Mutations in a minibinder designed against a Bacteroidota thioredoxin

The starting design was a 64-residue minibinder, an N-terminal loop region followed by two helices, modelled against a thioredoxin from Bacteroidota.

Target: MLLTAALLTPACGSNAAKDSQAKAQKSTAEQSNVMHLTKAEFLTKVYNYEKNPKEWKYEGKLPAIVDFYATWCGPCKMVAPILEELAGEYKGKIVVYKIDTDKEPELSAAFGIRSIPTLLFIPAEGTPQVSQGAMPKDALKKAIDEFLLGNKK

Starting design: GKYYYASPFGVDENGKFLYSTPEDFAEQREYYEKYLKKKNPKKYEIYMKELEKLEKLYKEAEKQ

The two are predicted to dock like this:
Amino acid sequence: MLLTAALLTPACGSNAAKDSQAKAQKSTAEQSNVMHLTKAEFLTKVYNYEKNPKEWKYEGKLPAIVDFYATWCGPCKMVAPILEELAGEYKGKIVVYKIDTDKEPELSAAFGIRSIPTLLFIPAEGTPQVSQGAMPKDALKKAIDEFLLGNKK
Amino acid sequence: GKYYYASPFGVDENGKFLYSTPEDFAEQREYYEKYLKKKNPKKYEIYMKELEKLEKLYKEAEKQ
Repeated sequence: MLLTAALLTPACGSNAAKDSQAKAQKSTAEQSNVMHLTKAEFLTKVYNYEKNPKEWKYEGKLPAIVDFYATWCGPCKMVAPILEELAGEYKGKIVVYKIDTDKEPELSAAFGIRSIPTLLFIPAEGTPQVSQGAMPKDALKKAIDEFLLGNKK
Repeated sequence: GKYYYASPFGVDENGKFLYSTPEDFAEQREYYEKYLKKKNPKKYEIYMKELEKLEKLYKEAEKQ
């Protein structure tokens, strides 16, 4: 985890406008603020549904967003840069995970994925909520602020 | 107008997972058979195997 070491990753901003992936960062393959999970990593970092099939037990410390997506999915491609931005803006406050439904069919089946993108909003305590379909940035920020972080005023 | 939705995926509105009863598993299998089997038979087979495994795990946890 690079939370403390990643504090100043602004390397170069000359190409940031093209990809909208990171502000003031190089366009080369630098580390993203989102984490791509395999099934094994999901079980250890988020929820081990094989060990606890009847009750939700969150394994993480911070609230999280899990994005179930596929590389061919147009609406998923629209949400991806927004999630990269938010992962950076809320660094240290939330964690953003991504699950490629084509590479992780078992996870997709386990969560009953019927359409993509499907976003799982995981509070630090309590049960998660699911949203189907792409969301604009303002809606995602509201969900983060109000549901994940508890700032309802 | 809220954006954090009551969720049927993973948990219902009461915090229970979708796979909490035999009917929940059967409903999901029917959905995949209707909408996934023809479109992507390889993914369909993986999904059906996973549902079978989860149902067994859930039933075993129910006995405890």

The binder's second helix supplied most of the contacts. Its I46, Y47 and L54 lay along a target helix bearing P105, A109 and A110, while its K43, E50 and K53 formed salt bridges with target D102, K39 and E50, respectively. Binder Q28 and Y31 met target R114, and binder Y19 hydrogen-bonded to the backbone of target A109. All structures and binding changes described here were computed, and none was checked by experiment. Each design was made from, and compared with, the current lead, initially this starting design. Mutations always refer to the binder.

With Y4→D and L54→K, predicted binding was reduced. Binder D4 gained a backbone hydrogen bond to target Q132. In the second helix, the new lysine hydrogen-bonded to the backbone of target A110 but gave up leucine's contact with target Y49. The binder shifted, losing its hydrogen bonds to target A109 and R114 and its salt bridge to K39, which may have outweighed the gains.

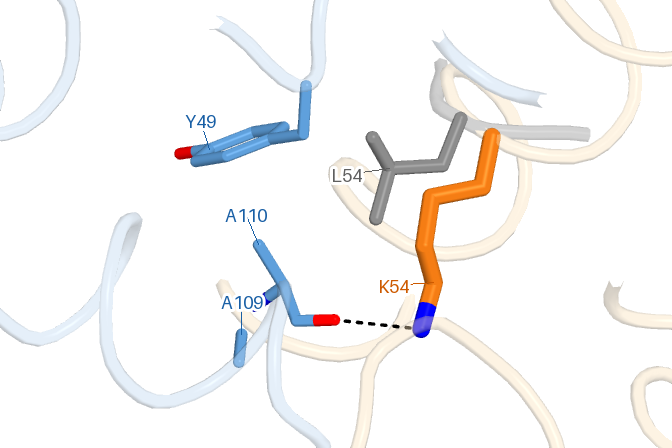
L54→K is shown near target Y49, A109 and A110, with the old side chain gray, the new one orange and target residues blue. Only one of the repeated predictions is pictured each time, with dashes for its possible hydrogen bonds; the text goes by what most predictions agree on, which may be fewer bonds.

The loop mutations V11→M and Y19→F left predicted binding essentially unchanged. Neither residue at position 11 held a steady contact. Without its hydroxyl, binder residue 19 lost the hydrogen bond to target A109 and moved from A110 to K54, suggesting that the bond was dispensable. Neither mutation was retained.

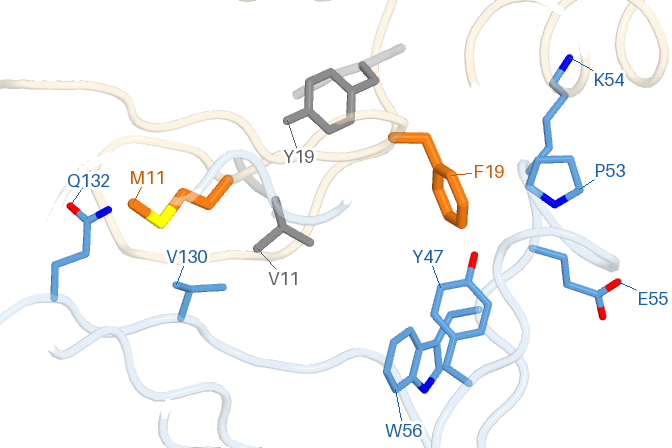
Y19→F and V11→M are shown with target Y47, K54, W56 and V130, the old binder overlaid on the new pose.

Combining F9→L, F17→Y and E27→F sharply reduced predicted binding. Binder F9 and E27 had only grazed target F111 and R114, and binder F17 had no steady partner. The variant could not be placed reliably, and such sparse contacts did not explain why.

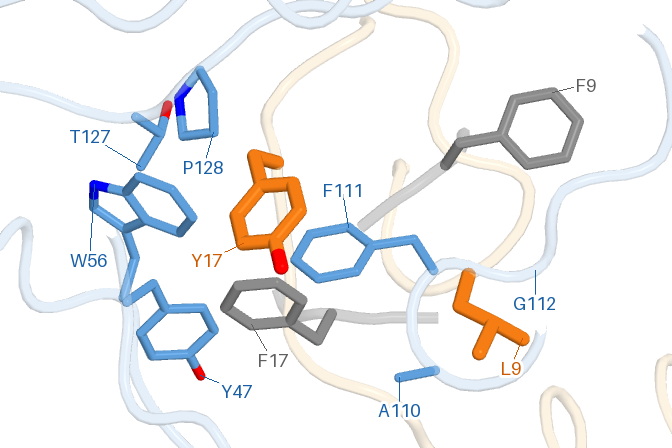
F9→L and F17→Y are overlaid on the earlier pose, near target Y47, W56, F111 and P128.

Predicted binding was also greatly reduced by Y4→A with E50→D, and no dependable complex emerged. Binder Y4 had been marginal, but binder E50 had paired with target K39 and rested against E106 and A109. Aspartate keeps the charge with a shorter reach, which may have been insufficient.

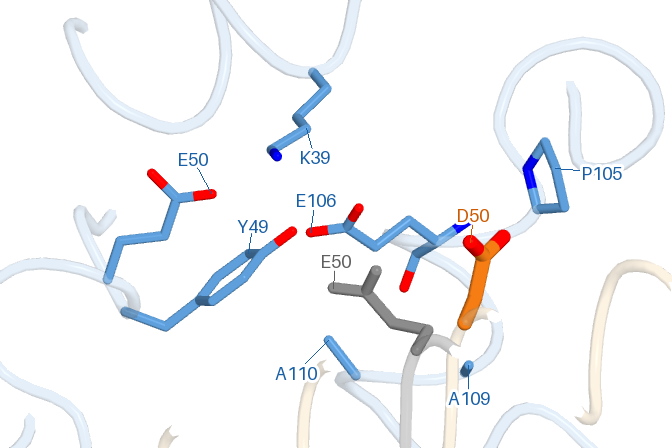
E50→D is shown near target K39, E106 and A109.

A design carrying A6→W, Y19→F and L36→I improved predicted binding. Binder residue 6 went from brushing target V130 to lightly touching A110 through I113. Binder F19 left target A109 and A110 for K54 and E55, and position 36 stayed off the interface. In the shifted pose, the binder's loop engaged more closely: F9 met target F111, F17 met target P128, and G15 formed a backbone hydrogen bond with target V130. Since Y19→F had appeared in a neutral design, the tryptophan was a plausible but unisolated contributor. This design became the current lead.

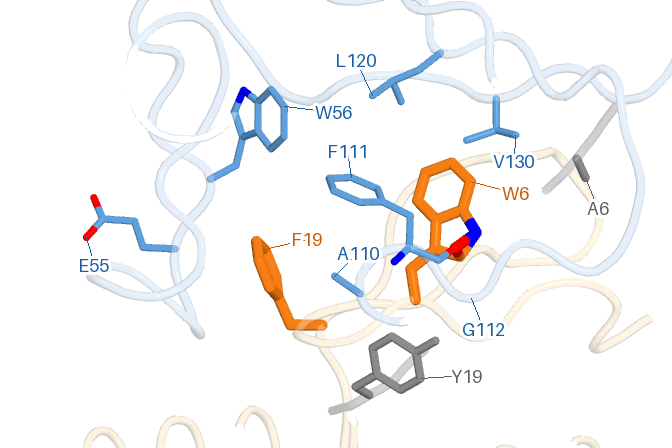
Y19→F and A6→W are shown with target E55, W56, F111 and V130, the old binder overlaid on the new pose.

Y5→W, L57→S and A61→D together reduced predicted binding substantially, leaving the placement uncertain. Binder Y5 had leaned on target R114, while binder L57 and A61 had covered the target loop around P53. Polar replacements may have suited that proline's nonpolar ring poorly.

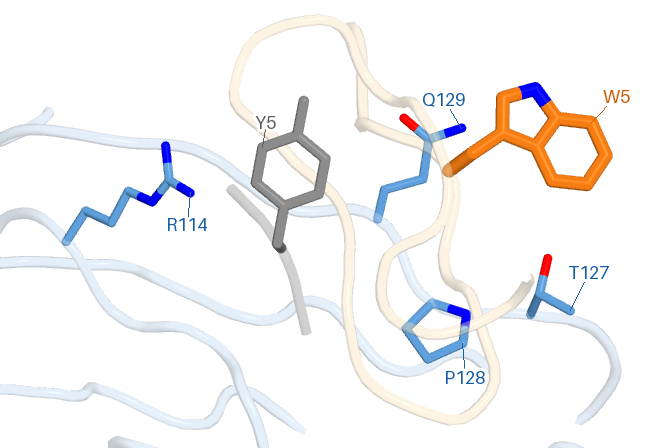
Y5→W is overlaid on the earlier pose, near target R114, P128 and Q129.

Pairing Y5→W with Y31→E likewise gave much reduced predicted binding and no reliable pose. Both binder tyrosines had lain against target R114, and aromatic rings are good partners for arginine's flat charged group. Glutamate offered opposite charge but no ring. The tryptophan, shared with the previous design, could equally have been responsible.

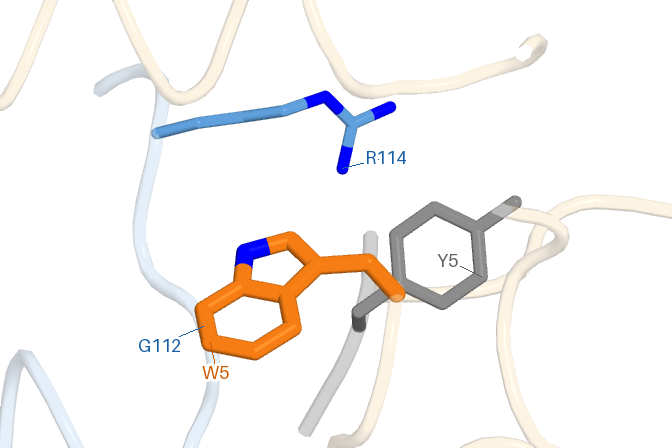
Y5→W is shown beside target G112 and R114.

After G10→L and Q28→K, predicted binding was improved. Binder G10 had made no steady contact, whereas leucine nestled against target Y47, W56 and F111, an aromatic patch suited to a hydrophobic side chain. Binder residue 28 exchanged its hydrogen bond to target R114 for one to the A110 backbone. The pose shifted again, and some earlier loop contacts disappeared, but binder W6 reached target F121 and A143, and binder S7 replaced G15 as the backbone partner of target V130. Both mutations entered the current lead, their separate contributions unknown.

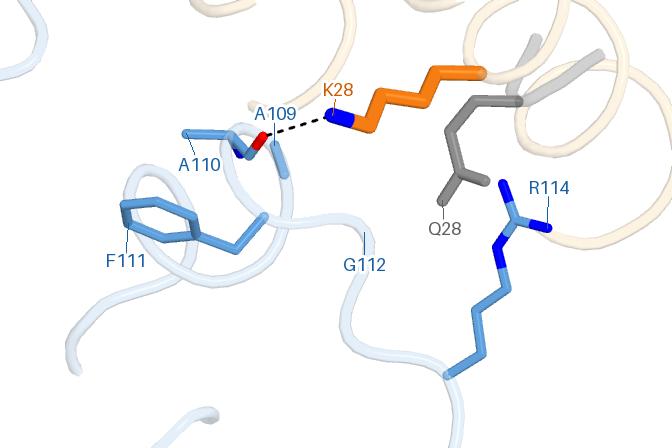
Q28→K is shown near target A109, A110 and R114.

Y5→F with S20→L markedly reduced predicted binding. Binder position 5 had no steady contact before or after, and leucine lost serine's faint contact with target P53. The binder nevertheless moved, detaching its W6 from target F121 and A143 and its S7 from target V130. Local contacts did not account for that movement.

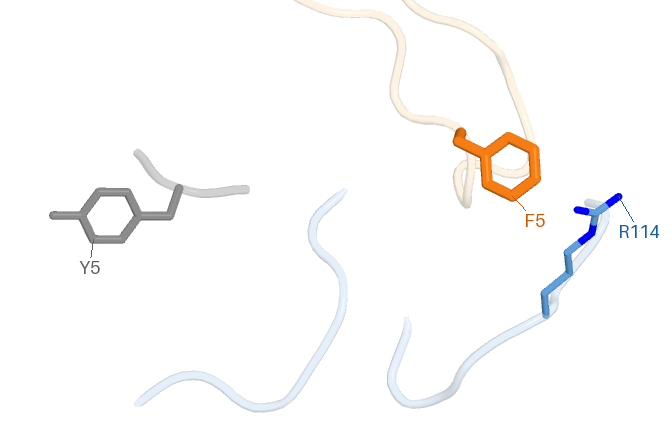
Y5→F is shown near target R114, the old binder overlaid on the new pose.

For K53→R with L57→W, predicted binding was heavily reduced, and no trustworthy arrangement was found. Both positions in the second helix had faced target E50, the lysine through a salt bridge and the leucine through packing. Arginine preserved the charge, so added bulk was one possible cause.

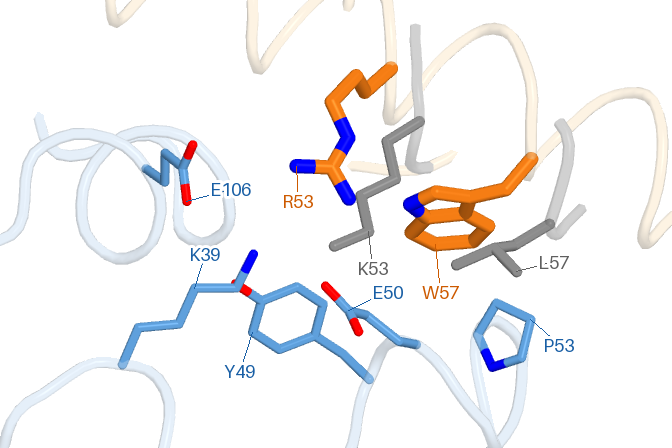
K53→R and L57→W are shown near target K39, E50 and P53.

F19→M and K28→L produced a large reduction in predicted binding. By this stage binder F19 sat among target Y47, Y49, A110 and F111, and methionine kept none of those contacts steadily. Leucine touched target G112 but could not reproduce lysine's hydrogen bond to A110. The binder shifted and lost its W6 and S7 contacts, suggesting that the ring, the amine or both had steadied the pose.

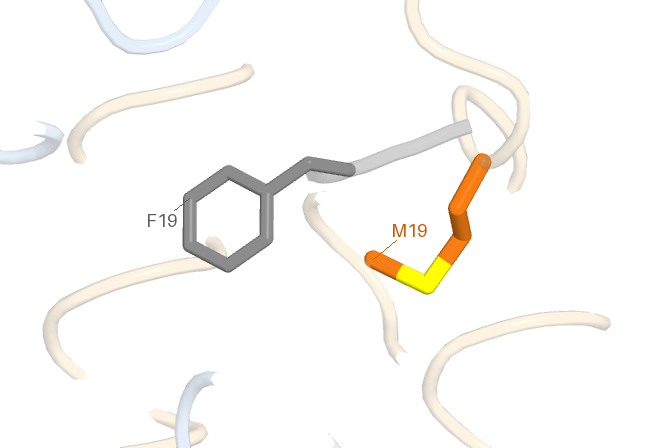
F19→M is shown with the old binder overlaid on the new pose and no target residue near enough to draw.

With Y3→R and Y47→L, predicted binding was strongly reduced. Binder residue 3 lost its contact with target K142, perhaps through like-charge repulsion. Binder Y47 had spanned target P105, S108 and A109, but the smaller leucine reached only A109, and binder E50 lost a hydrogen bond to target Y49.

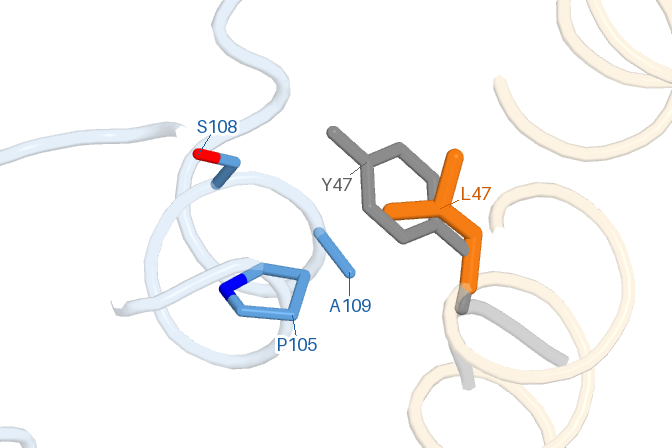
Y47→L is shown against target P105, S108 and A109.

The combination of F17→M, Y31→R and Y47→Q considerably reduced predicted binding. Binder M17 lost phenylalanine's contact with target W56, although it gained target Y47 and a backbone hydrogen bond with target K54. Binder R31 placed positive charge beside target R114, a likely penalty. Binder Q47 still touched target P105 and A109 and hydrogen-bonded to S108. Elsewhere, binder F9 lost its backbone bond with target P128.

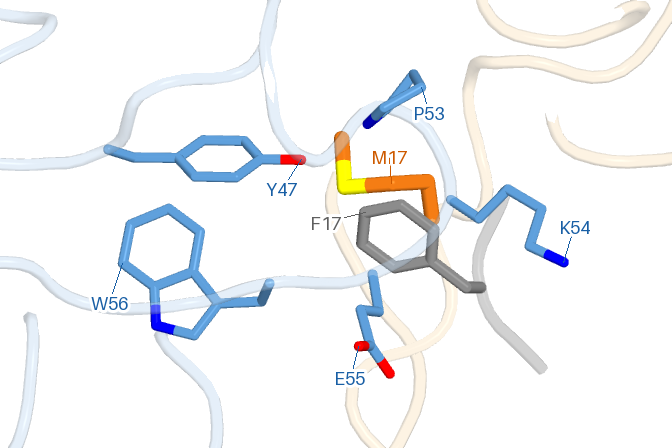
F17→M is shown near target Y47, K54, E55 and W56.

Predicted binding was much reduced with Y32→I and K53→Y. Binder Y32, in the first helix, had hydrogen-bonded to the backbone of target A109, which isoleucine's side chain cannot do. Binder Y53 still touched target E50 but lacked the charge for a salt bridge. Either loss may have prompted the accompanying shift, which broke the binder's W6 and S7 contacts.

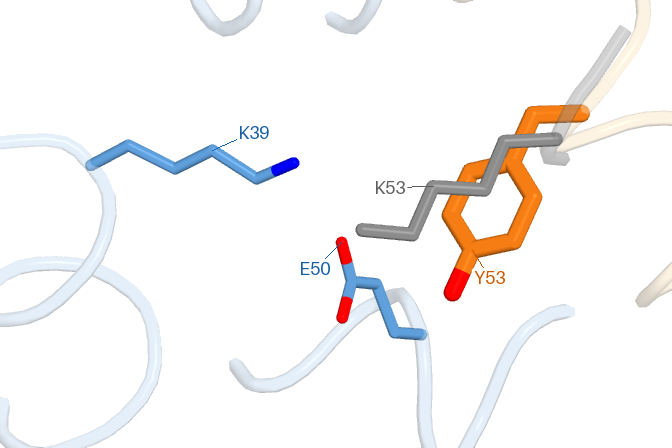
K53→Y is shown near target K39 and E50.

Introducing F17→L, K28→M and E62→L reduced predicted binding by a wide margin. Binder L17 kept target K54 but lost E55 and W56, and binder M28, unable to maintain the bond to target A110, merely brushed G112. Closer contact between binder L62 and target K54 apparently did not compensate. Once more the binder's W6 and S7 were displaced.

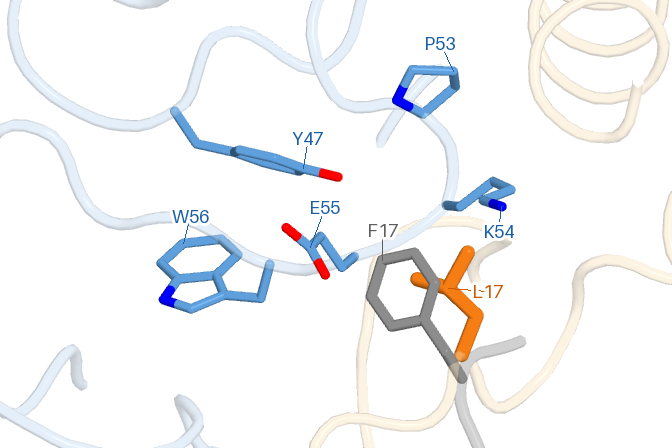
F17→L is shown near target K54, E55 and W56.

Y5→F combined with F25→R improved predicted binding. Binder F5 came only into light contact with target V130, S131 and Q132, position 25 in the first helix stayed off the interface, and binder F19 lost contact with target Y47. These changes did not explain the gain. Y5→F had also appeared in a much poorer design, so the accompanying mutation seemed to matter. Both mutations were carried into the current lead.

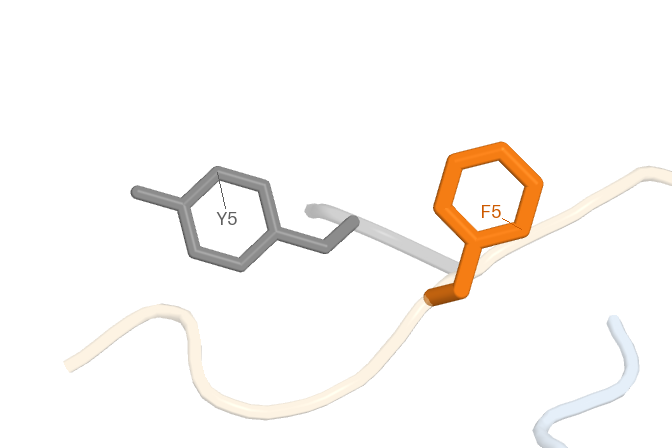
Y5→F is shown with the old binder overlaid on the new pose and no target residue within drawing range.

Together, W6→I, K28→W and E50→R drastically reduced predicted binding, and the complex could not be modelled with confidence. The original residues had provided packing against target F121, Q129 and A143, the hydrogen bond to target A110, and the salt bridge to target K39, respectively. Arginine would probably repel K39, but any of the mutations could have contributed.

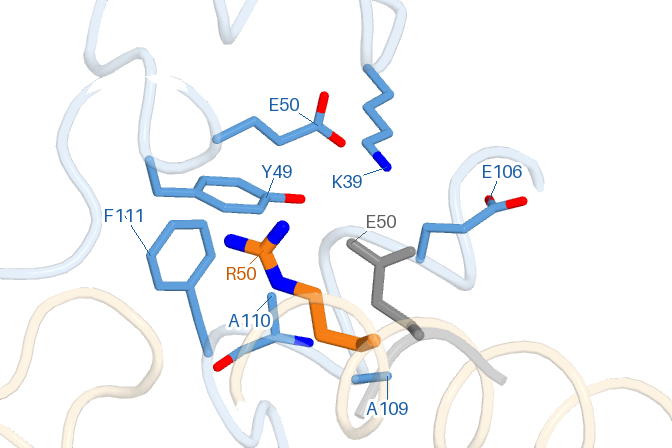
E50→R is overlaid on the earlier pose, near target K39, Y49 and E106.

E27→K with Y44→F left predicted binding greatly reduced. Reversing the charge at binder position 27 removed a salt bridge with target R114, while position 44 had no steady contact either way. The lost pairing was the likelier cause, and a new salt bridge between binder K43 and target D102 evidently did not offset it.

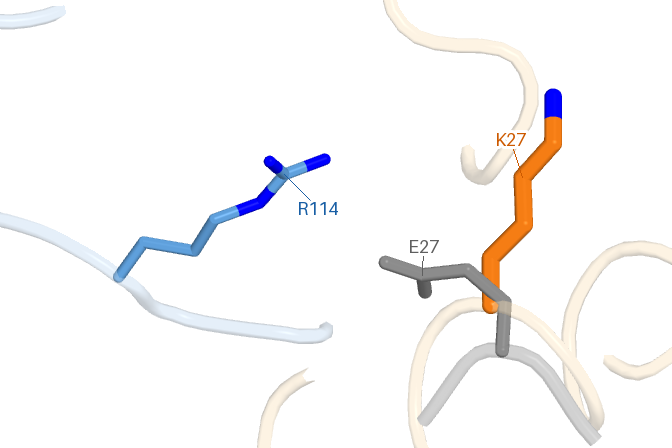
E27→K is shown beside target R114.

The best design overall carried Y5→F, A6→W, G10→L, Y19→F, F25→R, Q28→K and L36→I. Its predicted binding was greatly improved over the start, and its interface was modelled with confidence.

Final design: GKYYFWSPFLVDENGKFLFSTPEDRAEKREYYEKYIKKKNPKKYEIYMKELEKLEKLYKEAEKQ

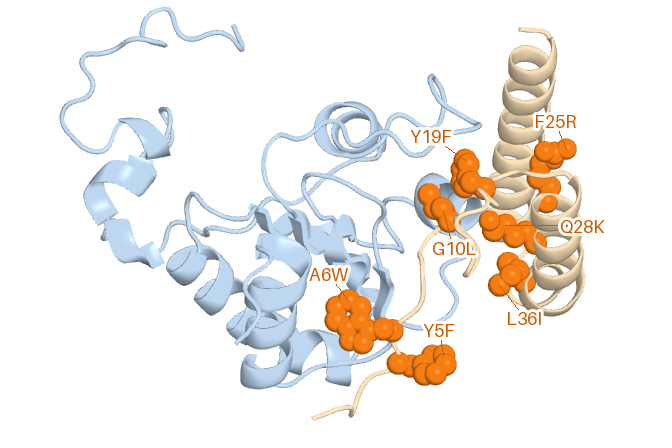
The whole final complex is shown with the target pale blue, the binder pale orange and side chains differing from the start as orange spheres.

Although no mutation was tested alone, the predictions favored large hydrophobic residues in the binder's loop: W6 against target F121 and A143, F9 and L10 around target F111, F17 against target W56, and F19 against target Y49 and F111. Backbone hydrogen bonds from binder S7 and F9 to target V130 and P128 accompanied this packing.

In the binder's first helix, they favored acidic E27 and aromatic Y31 facing target R114, with K28 and Y32 donating hydrogen bonds to the backbone of target A110 and A109. In the second, they favored a broad ring at 47 over target P105 and A109, leucines at 54 and 57, glutamate at 50 for target K39 and lysine at 53 for target E50. They argued against positive charge at binder 27 or 31, losing the aromatic rings at 17, 19 or 47, removing the donors at 28 or 32, tryptophan at 5, and shortening or reversing the charged side chain at 50.